# Mutating a nanobody against a YhbY family protein

The target is a putative RNA-binding protein of the YhbY family from Bacillota, or possibly one domain of it: MLTNKQKKYLRSEAHSLNPIFQIGKDGTSTKQINSINDALKVKELIKVKLLGTCPQSINEVSIDICSKTRAEVVHIIGHTIILYKQSEKRIYKLP

The starting binder is a 113-residue nanobody: DVQLQASGGGSVQAGGSLRLSCVASQNLFIHAVLGWYRQVPGSQRERVALIVEDSTLYAGSVEGRFTISRDNAKNSIYLQMNNLKPEDSAVYYCRAYNNDDYWGQGTQVTVSS

The site centres on a helical stretch of the target from Lys31 to Lys43, where acidic Asp38 lies beside nonpolar Ala39 and Val42. Target Phe21 joins from a strand, and Ile20, Asp26, Ser29 and Lys89 from loops. The nanobody starts with CDR1 against Phe21 and Ala39, CDR2 around Val42, and CDR3 by Lys31 and Ser35.

Numbering runs sequentially along each chain and follows no antibody scheme. All structures and binding outcomes here are computed predictions, and none is measured in an assay. Each trial mutates the current lead, the best design so far, and is compared with it.

## CDR1 and the approach to the target helix

Trial 1 is L28I + T56A. Binder Leu28 in CDR1 has no lasting contact with the target, while Thr56 in CDR2 hydrogen bonds through its backbone to target Lys89. If both mutations are introduced, predicted binding improves, and the variant becomes the current lead. Ile28 also lacks a partner, Ala56 keeps the backbone bond, and binder Asn99 gains a hydrogen bond to target Ser29. The effect may be indirect, and neither mutation can be credited alone.

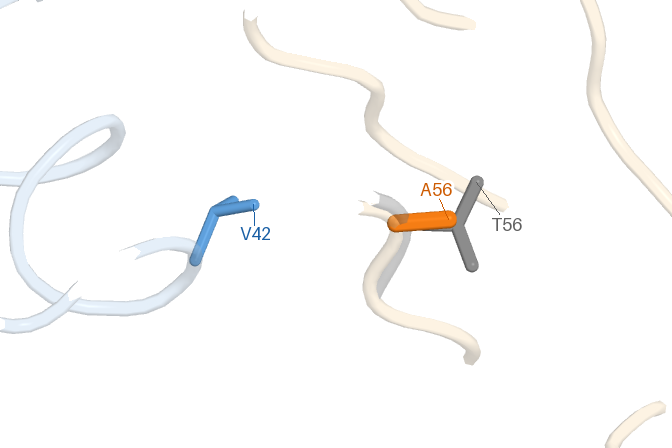
T56A beside target Val42, with the old side chain gray, the new one orange and the target blue, as in all the close-ups. The close-ups each come from a single predicted structure, whose polar contacts are dashed; only those that persist from model to model count as bonds in the text.

Trial 2 is V33S + L57E. In CDR1, Val33 rests on target Phe21, Ser35 and Ala39; in CDR2, Leu57 lies against target Lys41, Val42 and Lys89. The affinity forecast is a steep decline from the current lead. The nanobody docks differently, with Ser33 on target Ile63 and Glu57 hydrogen bonded to target Ser57 and Asn59. Making both side chains polar probably removes packing that holds the original orientation.

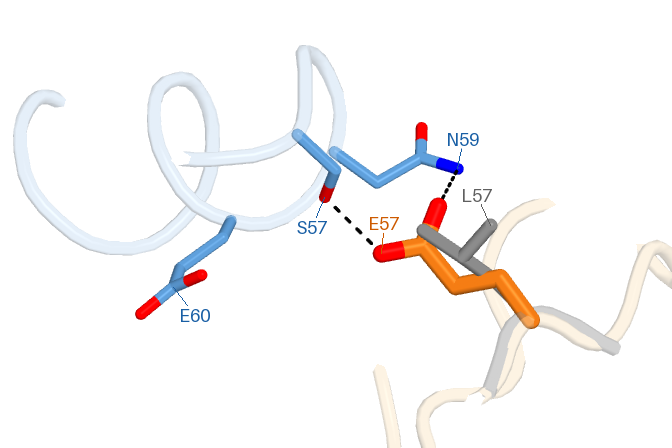
L57E near target Ser57, Asn59 and Glu60, with the old binder laid onto the new pose.

Trial 3 is S55R + N98T. Ser55 in CDR2 grazes target Val42 and Lys43. Asn98 in CDR3 leans on target Phe21 and hydrogen bonds to Gln32 and, through its backbone, to Ser35. As a result of these mutations, much predicted affinity is lost. Arg55 reaches target Lys43 and Ile91, but Thr98 makes only a backbone bond to Gln32, and binder Asn99 releases target Ser29. Branched threonine may fit poorly here, though the arginine could share the blame.

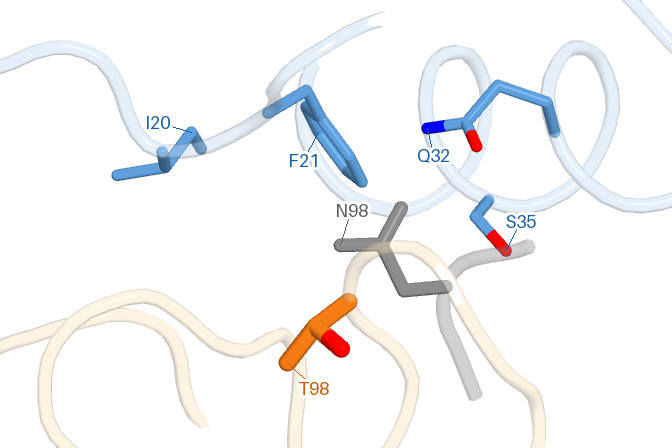
N98T with target Ile20, Phe21, Gln32 and Ser35.

Trial 4, V33F + L50N, changes the valine facing target Phe21, Ser35 and Ala39, along with CDR2 Leu50, which covers target Asp38 and Val42. The variant is predicted to bind far less avidly than the current lead. It cannot be placed reliably, so there are no new contacts to read. Phenylalanine may crowd the helix, and asparagine may cover Val42 poorly.

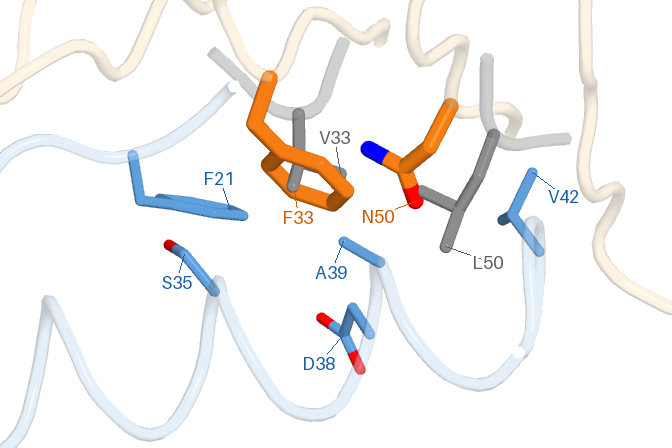
V33F + L50N with target Phe21, Ser35, Asp38, Ala39 and Val42.

## Around target Asp38 and Val42

Trial 5 is Y97Q, at a CDR3 tyrosine that lies over target Ser35 and Asp38 and hydrogen bonds to the latter. With glutamine in place, the modelled engagement is worse than the current lead's. Gln97 keeps those contacts and binder Arg95 gains a salt bridge to Asp38, but packing disappears between binder Val33, Glu53 and Asn98 and target Ser35, Ile20 and Phe21, respectively. The cost seems to lie in the surroundings.

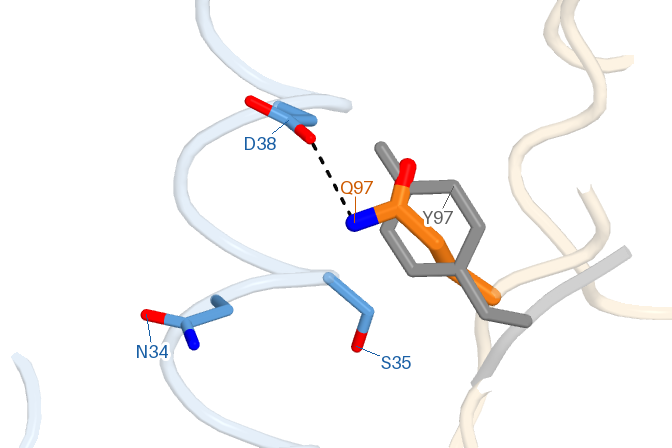
Y97Q with target Asn34, Ser35 and Asp38.

Trial 6 is V52T + L57V, both in CDR2. Val52 sits among target Ile20, Ala39, Val42 and Lys43, and Leu57 meets target Lys41, Val42 and Lys89. If these mutations are made, binding is expected to be severely impaired. No dependable complex emerges. Threonine puts a hydroxyl in a largely nonpolar spot and valine has less reach than leucine, so either could loosen the hold on Val42.

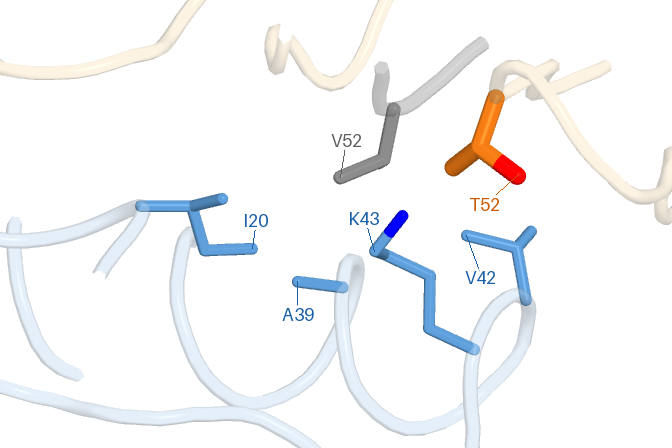
V52T with target Ile20, Ala39, Val42 and Lys43.

Trial 7 is H31M + S55V. CDR1 His31 hydrogen bonds to the backbone of target Ile20, and binder Ser55 skims target Val42 and Lys43. Predicted affinity shows no real departure from the current lead, so neither mutation is kept. Met31 loses the bond, Val55 settles against Val42 and Lys43, and binder Ala32 meets target Phe21. The gains and the loss may cancel, or each may matter little.

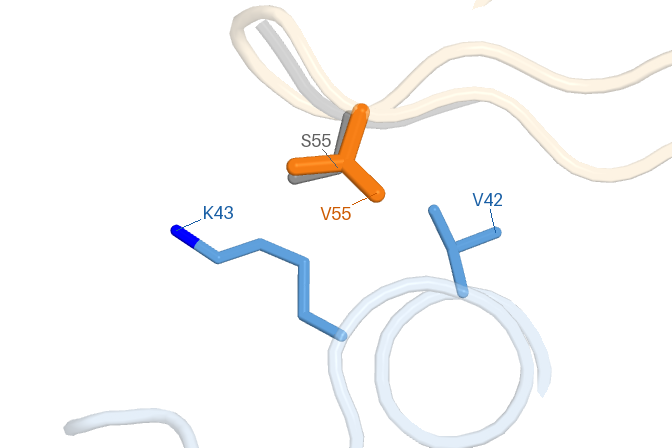
S55V with target Val42 and Lys43.

Trial 8, V33Y + Y97Q, replaces the valine on target Phe21, Ser35 and Ala39 and the tyrosine on target Ser35 and Asp38. As a result, computed affinity falls sharply, and the nanobody's position becomes uncertain. Y97Q alone costs less, which suggests that a large ring at position 33 adds to the damage.

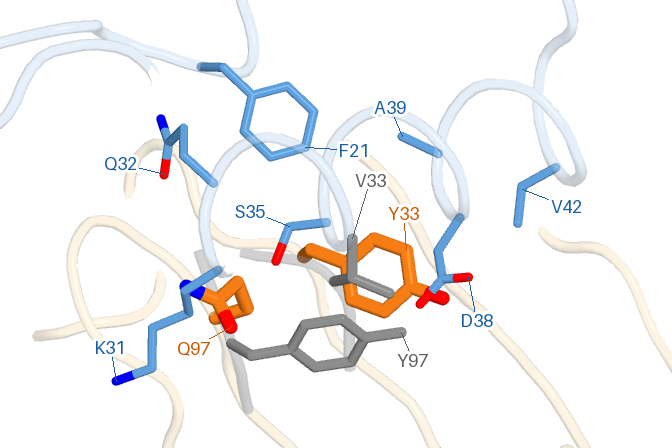
V33Y + Y97Q with target Phe21, Lys31, Gln32, Ser35, Asp38, Ala39 and Val42.

Trial 9 is E53Y + Y97G. CDR2 Glu53 touches target Ile20 and forms a salt bridge with Lys43, while binder Tyr97 contacts target Ser35 and Asp38. The variant is expected to bind about as well as the current lead, which stays. Tyr53 still touches Ile20 and bonds to the backbone of target Pro19, whereas Gly97 hardly reaches the target. Binder Ser55 now bonds to target Lys43, and binder Arg95 to target Ser35 and Asp38, so neighbours may compensate by taking over the vacated partners.

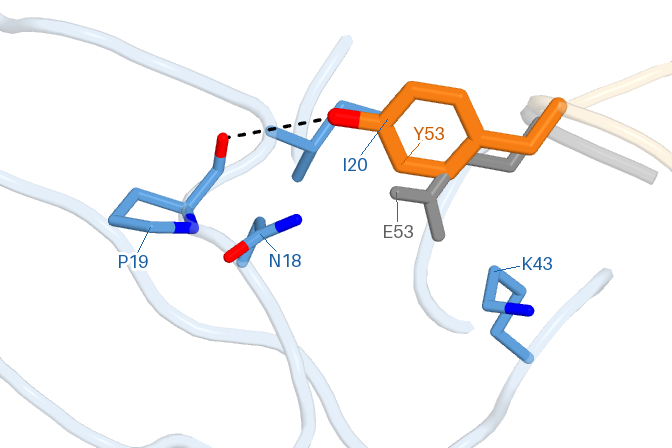
E53Y with target Asn18, Pro19, Ile20 and Lys43.

## CDR1, CDR3 and their neighbours

Trial 10 is F29S, at a CDR1 phenylalanine with no regular target partner. With serine in place, the target is predicted to be engaged about as well as by the current lead, and the mutation is not adopted. The serine makes no stable contact either, consistent with a position outside the interface.

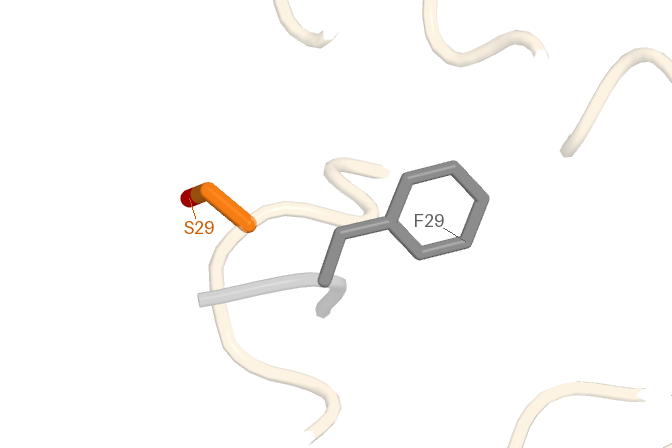
F29S, with no target residue close enough to draw.

Trial 11, F29S + Y97K, combines that mutation with replacement of the tyrosine over target Ser35 and Asp38. If the pair is introduced, the computed verdict is improvement, and both mutations pass into the current lead. Binder Ser29 remains uninvolved. Lys97 lies along target Asn34, Ser35 and Asp38, hydrogen bonding to Asn34 and forming a salt bridge with Asp38. Binder Ala32 and Val33 gain packing on target Phe21 and Asp38, respectively, though binder Asn99 loses its bond to target Ser29.

Since F29S alone is neutral, the lysine is the likely cause. Its flexible hydrocarbon stem can follow the helix while its tip offers the aspartate an opposite charge, which neither tyrosine nor glutamine carries.

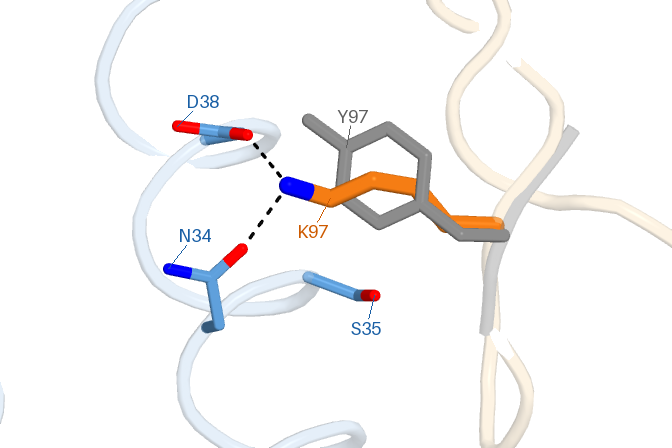
Y97K with target Asn34, Ser35 and Asp38.

Trial 12 is V33A + N98L. Binder Val33 now touches target Ser35, Asp38 and Ala39, and Asn98 holds target Phe21, Gln32 and Ser35. The affinity prediction is a large decline from the current lead, with no trustworthy arrangement of the chains. Alanine may leave a gap against the helix, and leucine cannot form asparagine's side-chain hydrogen bonds.

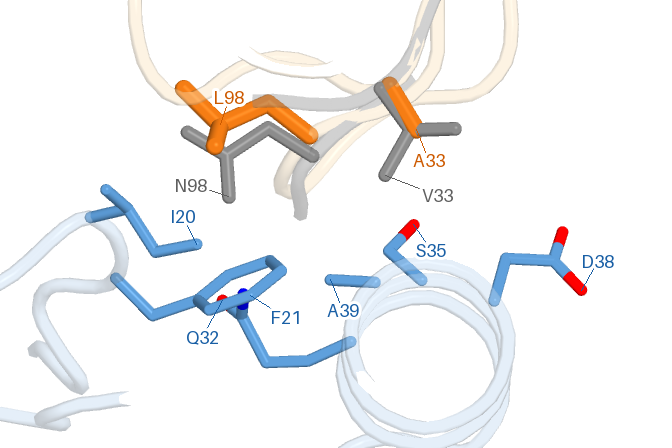
V33A + N98L laid onto the earlier design's pose, with target Ile20, Phe21, Gln32, Ser35, Asp38 and Ala39.

Trial 13 is S55G + D100G. Binder Ser55 brushes target Val42 and Lys43, and CDR3 Asp100 just reaches target Lys31. As a result of the two glycines, a great deal of predicted affinity is lost. Gly55 only grazes Val42, Gly100 has no partner, and binder Ala32 and Asn98 both leave target Phe21. The faint original contacts do not explain so large an effect; added loop flexibility might.

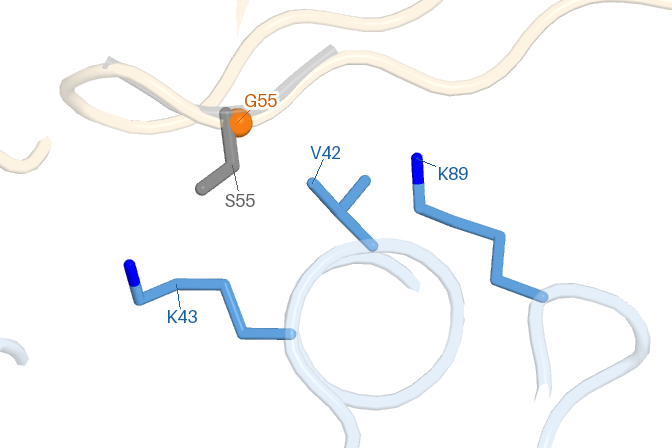
S55G with target Val42, Lys43 and Lys89.

Trial 14, V33I, adds one carbon to the side chain facing target Ser35, Asp38 and Ala39. The variant is predicted to bind much less avidly than the current lead. Ile33 keeps those partners and reaches target Phe21, but binder Ala32 and Asn98 lose that ring, and Asn98 loses its bond to target Gln32. Even this small addition appears to displace neighbours, suggesting a space closely matched to valine.

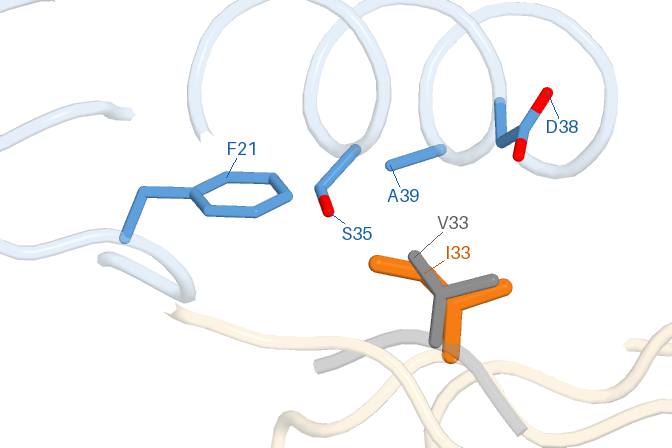
V33I with target Phe21, Ser35, Asp38 and Ala39.

Trial 15 is H31F, at a CDR1 histidine that has no persistent target contact in the current lead. With phenylalanine in place, the modelled engagement is better, and this variant takes over as the current lead. Phe31 has no steady partner either. Binder Asn99 gains hydrogen bonds to target Asp26 and Ser29, while Lys97 loses its bond to target Asn34. The ring may help arrange the binder's loops, but the contacts do not show how.

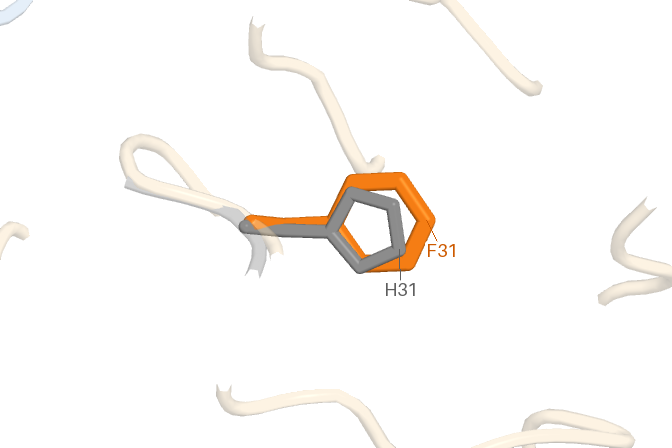
H31F, with no target residue near enough to be shown.

## The CDR2 and CDR3 flanks

Trial 16 is E53D + L57I. Binder Glu53 touches target Ile20 and pairs with Lys43, and binder Leu57 rests on target Lys41, Val42 and Lys89. If both are mutated, predicted binding is badly impaired. The nanobody shifts: Asp53 keeps the salt bridge but leaves Ile20, Ile57 comes away from the target, and Asn99 loses its hydrogen bonds. Charge and hydrophobicity are preserved, so length or branching probably matters at one or both positions.

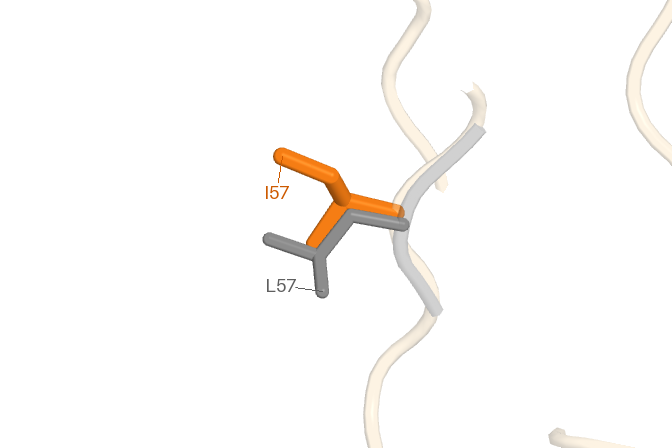
L57I with the old binder laid onto the new pose and no target residue close enough to draw.

Trial 17 is V52K + N99Q. Binder Val52 nestles against target Ala39, Val42 and Lys43, and Asn99 bonds to target Asp26 and Ser29. The affinity forecast is far below that of the current lead, and no convincing binding mode appears. Lysine would bring charge into a nonpolar contact beside Lys43, while the longer glutamine might misalign the hydrogen bonds.

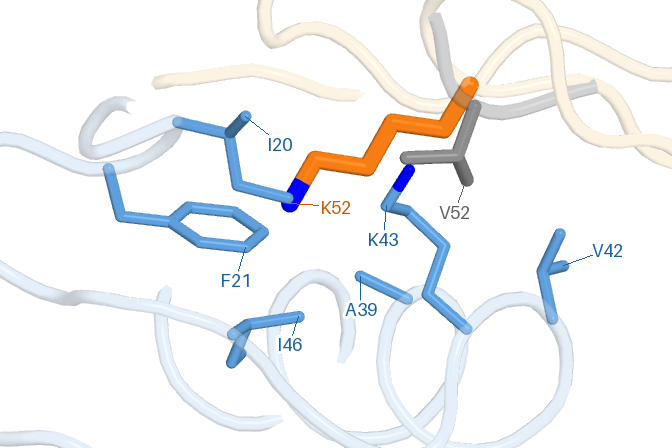
V52K laid onto the earlier design's pose, with target Ile20, Phe21, Ala39, Val42, Lys43 and Ile46.

Trial 18 is A56T + K97R. Binder Ala56 now lightly touches target Val42 and Lys89, and Lys97 lies on target Ser35 and pairs with Asp38. As a result of these mutations, predicted affinity is lost. Thr56 makes a backbone bond to Lys89, and Arg97 keeps the salt bridge, touches target Asn34 and bonds to Ser35, while binder Val33 loses Ser35. The bulkier arginine may disturb the valine's fit, but its effect cannot be separated from the threonine's.

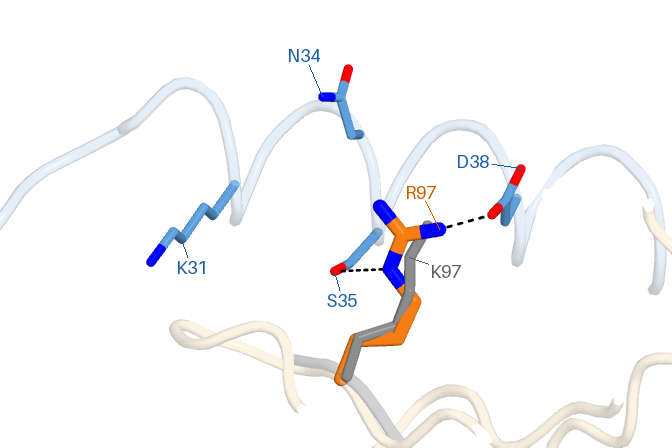
K97R with target Lys31, Asn34, Ser35 and Asp38.

Trial 19 is D101T, at a CDR3 aspartate lying against target Lys31. The variant is expected to bind less avidly than the current lead. Thr101 loses that contact, and although binder Asp100 forms a salt bridge with Lys31, Asn99 lets go of target Asp26 and Ser29. Asp101 may therefore help position CDR3.

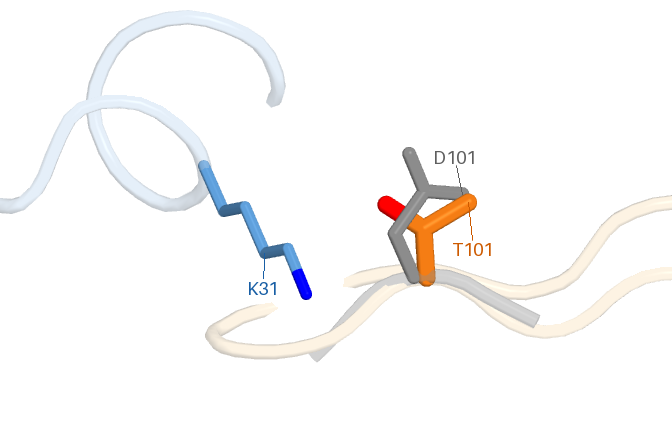
D101T with target Lys31.

## The whole interface

The best design is the lead from trial 15, which carries L28I + F29S + H31F + T56A + Y97K. It is predicted to bind far better than the starting nanobody, and its interface is modelled with confidence.

Its sequence is: DVQLQASGGGSVQAGGSLRLSCVASQNISIFAVLGWYRQVPGSQRERVALIVEDSALYAGSVEGRFTISRDNAKNSIYLQMNNLKPEDSAVYYCRAKNNDDYWGQGTQVTVSS

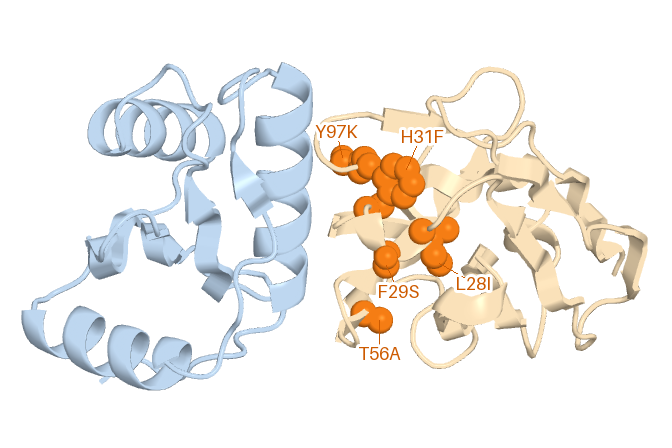
The final complex, with the target pale blue, the binder pale orange and the side chains that differ from the start as orange spheres.

The predictions favor closely fitted aliphatic side chains over the target helix around Ala39 and Val42, supplied by binder Val33, Leu50, Val52 and Leu57. The evidence is clearest for Val33, where even isoleucine is very costly; the others are changed only in pairs.

Around this core, they favor lysine at binder position 97 opposite target Asp38, and short amides at 98 and 99: Asn98 for target Phe21, Gln32 and Ser35, and Asn99 for target Asp26 and Ser29. Acidic binder residues face the target's lysines, Asp101 at Lys31 and Glu53 at Lys43, although tyrosine at 53 is tolerated alongside Y97G. Phenylalanine is favored at binder position 31 despite having no steady contact.

The changes to avoid, according to these predictions, are polar or reshaped side chains in the aliphatic core, glycines at 55 and 100 together, and mutations that gain a local contact while pulling binder Asn98 away from target Phe21 and Gln32.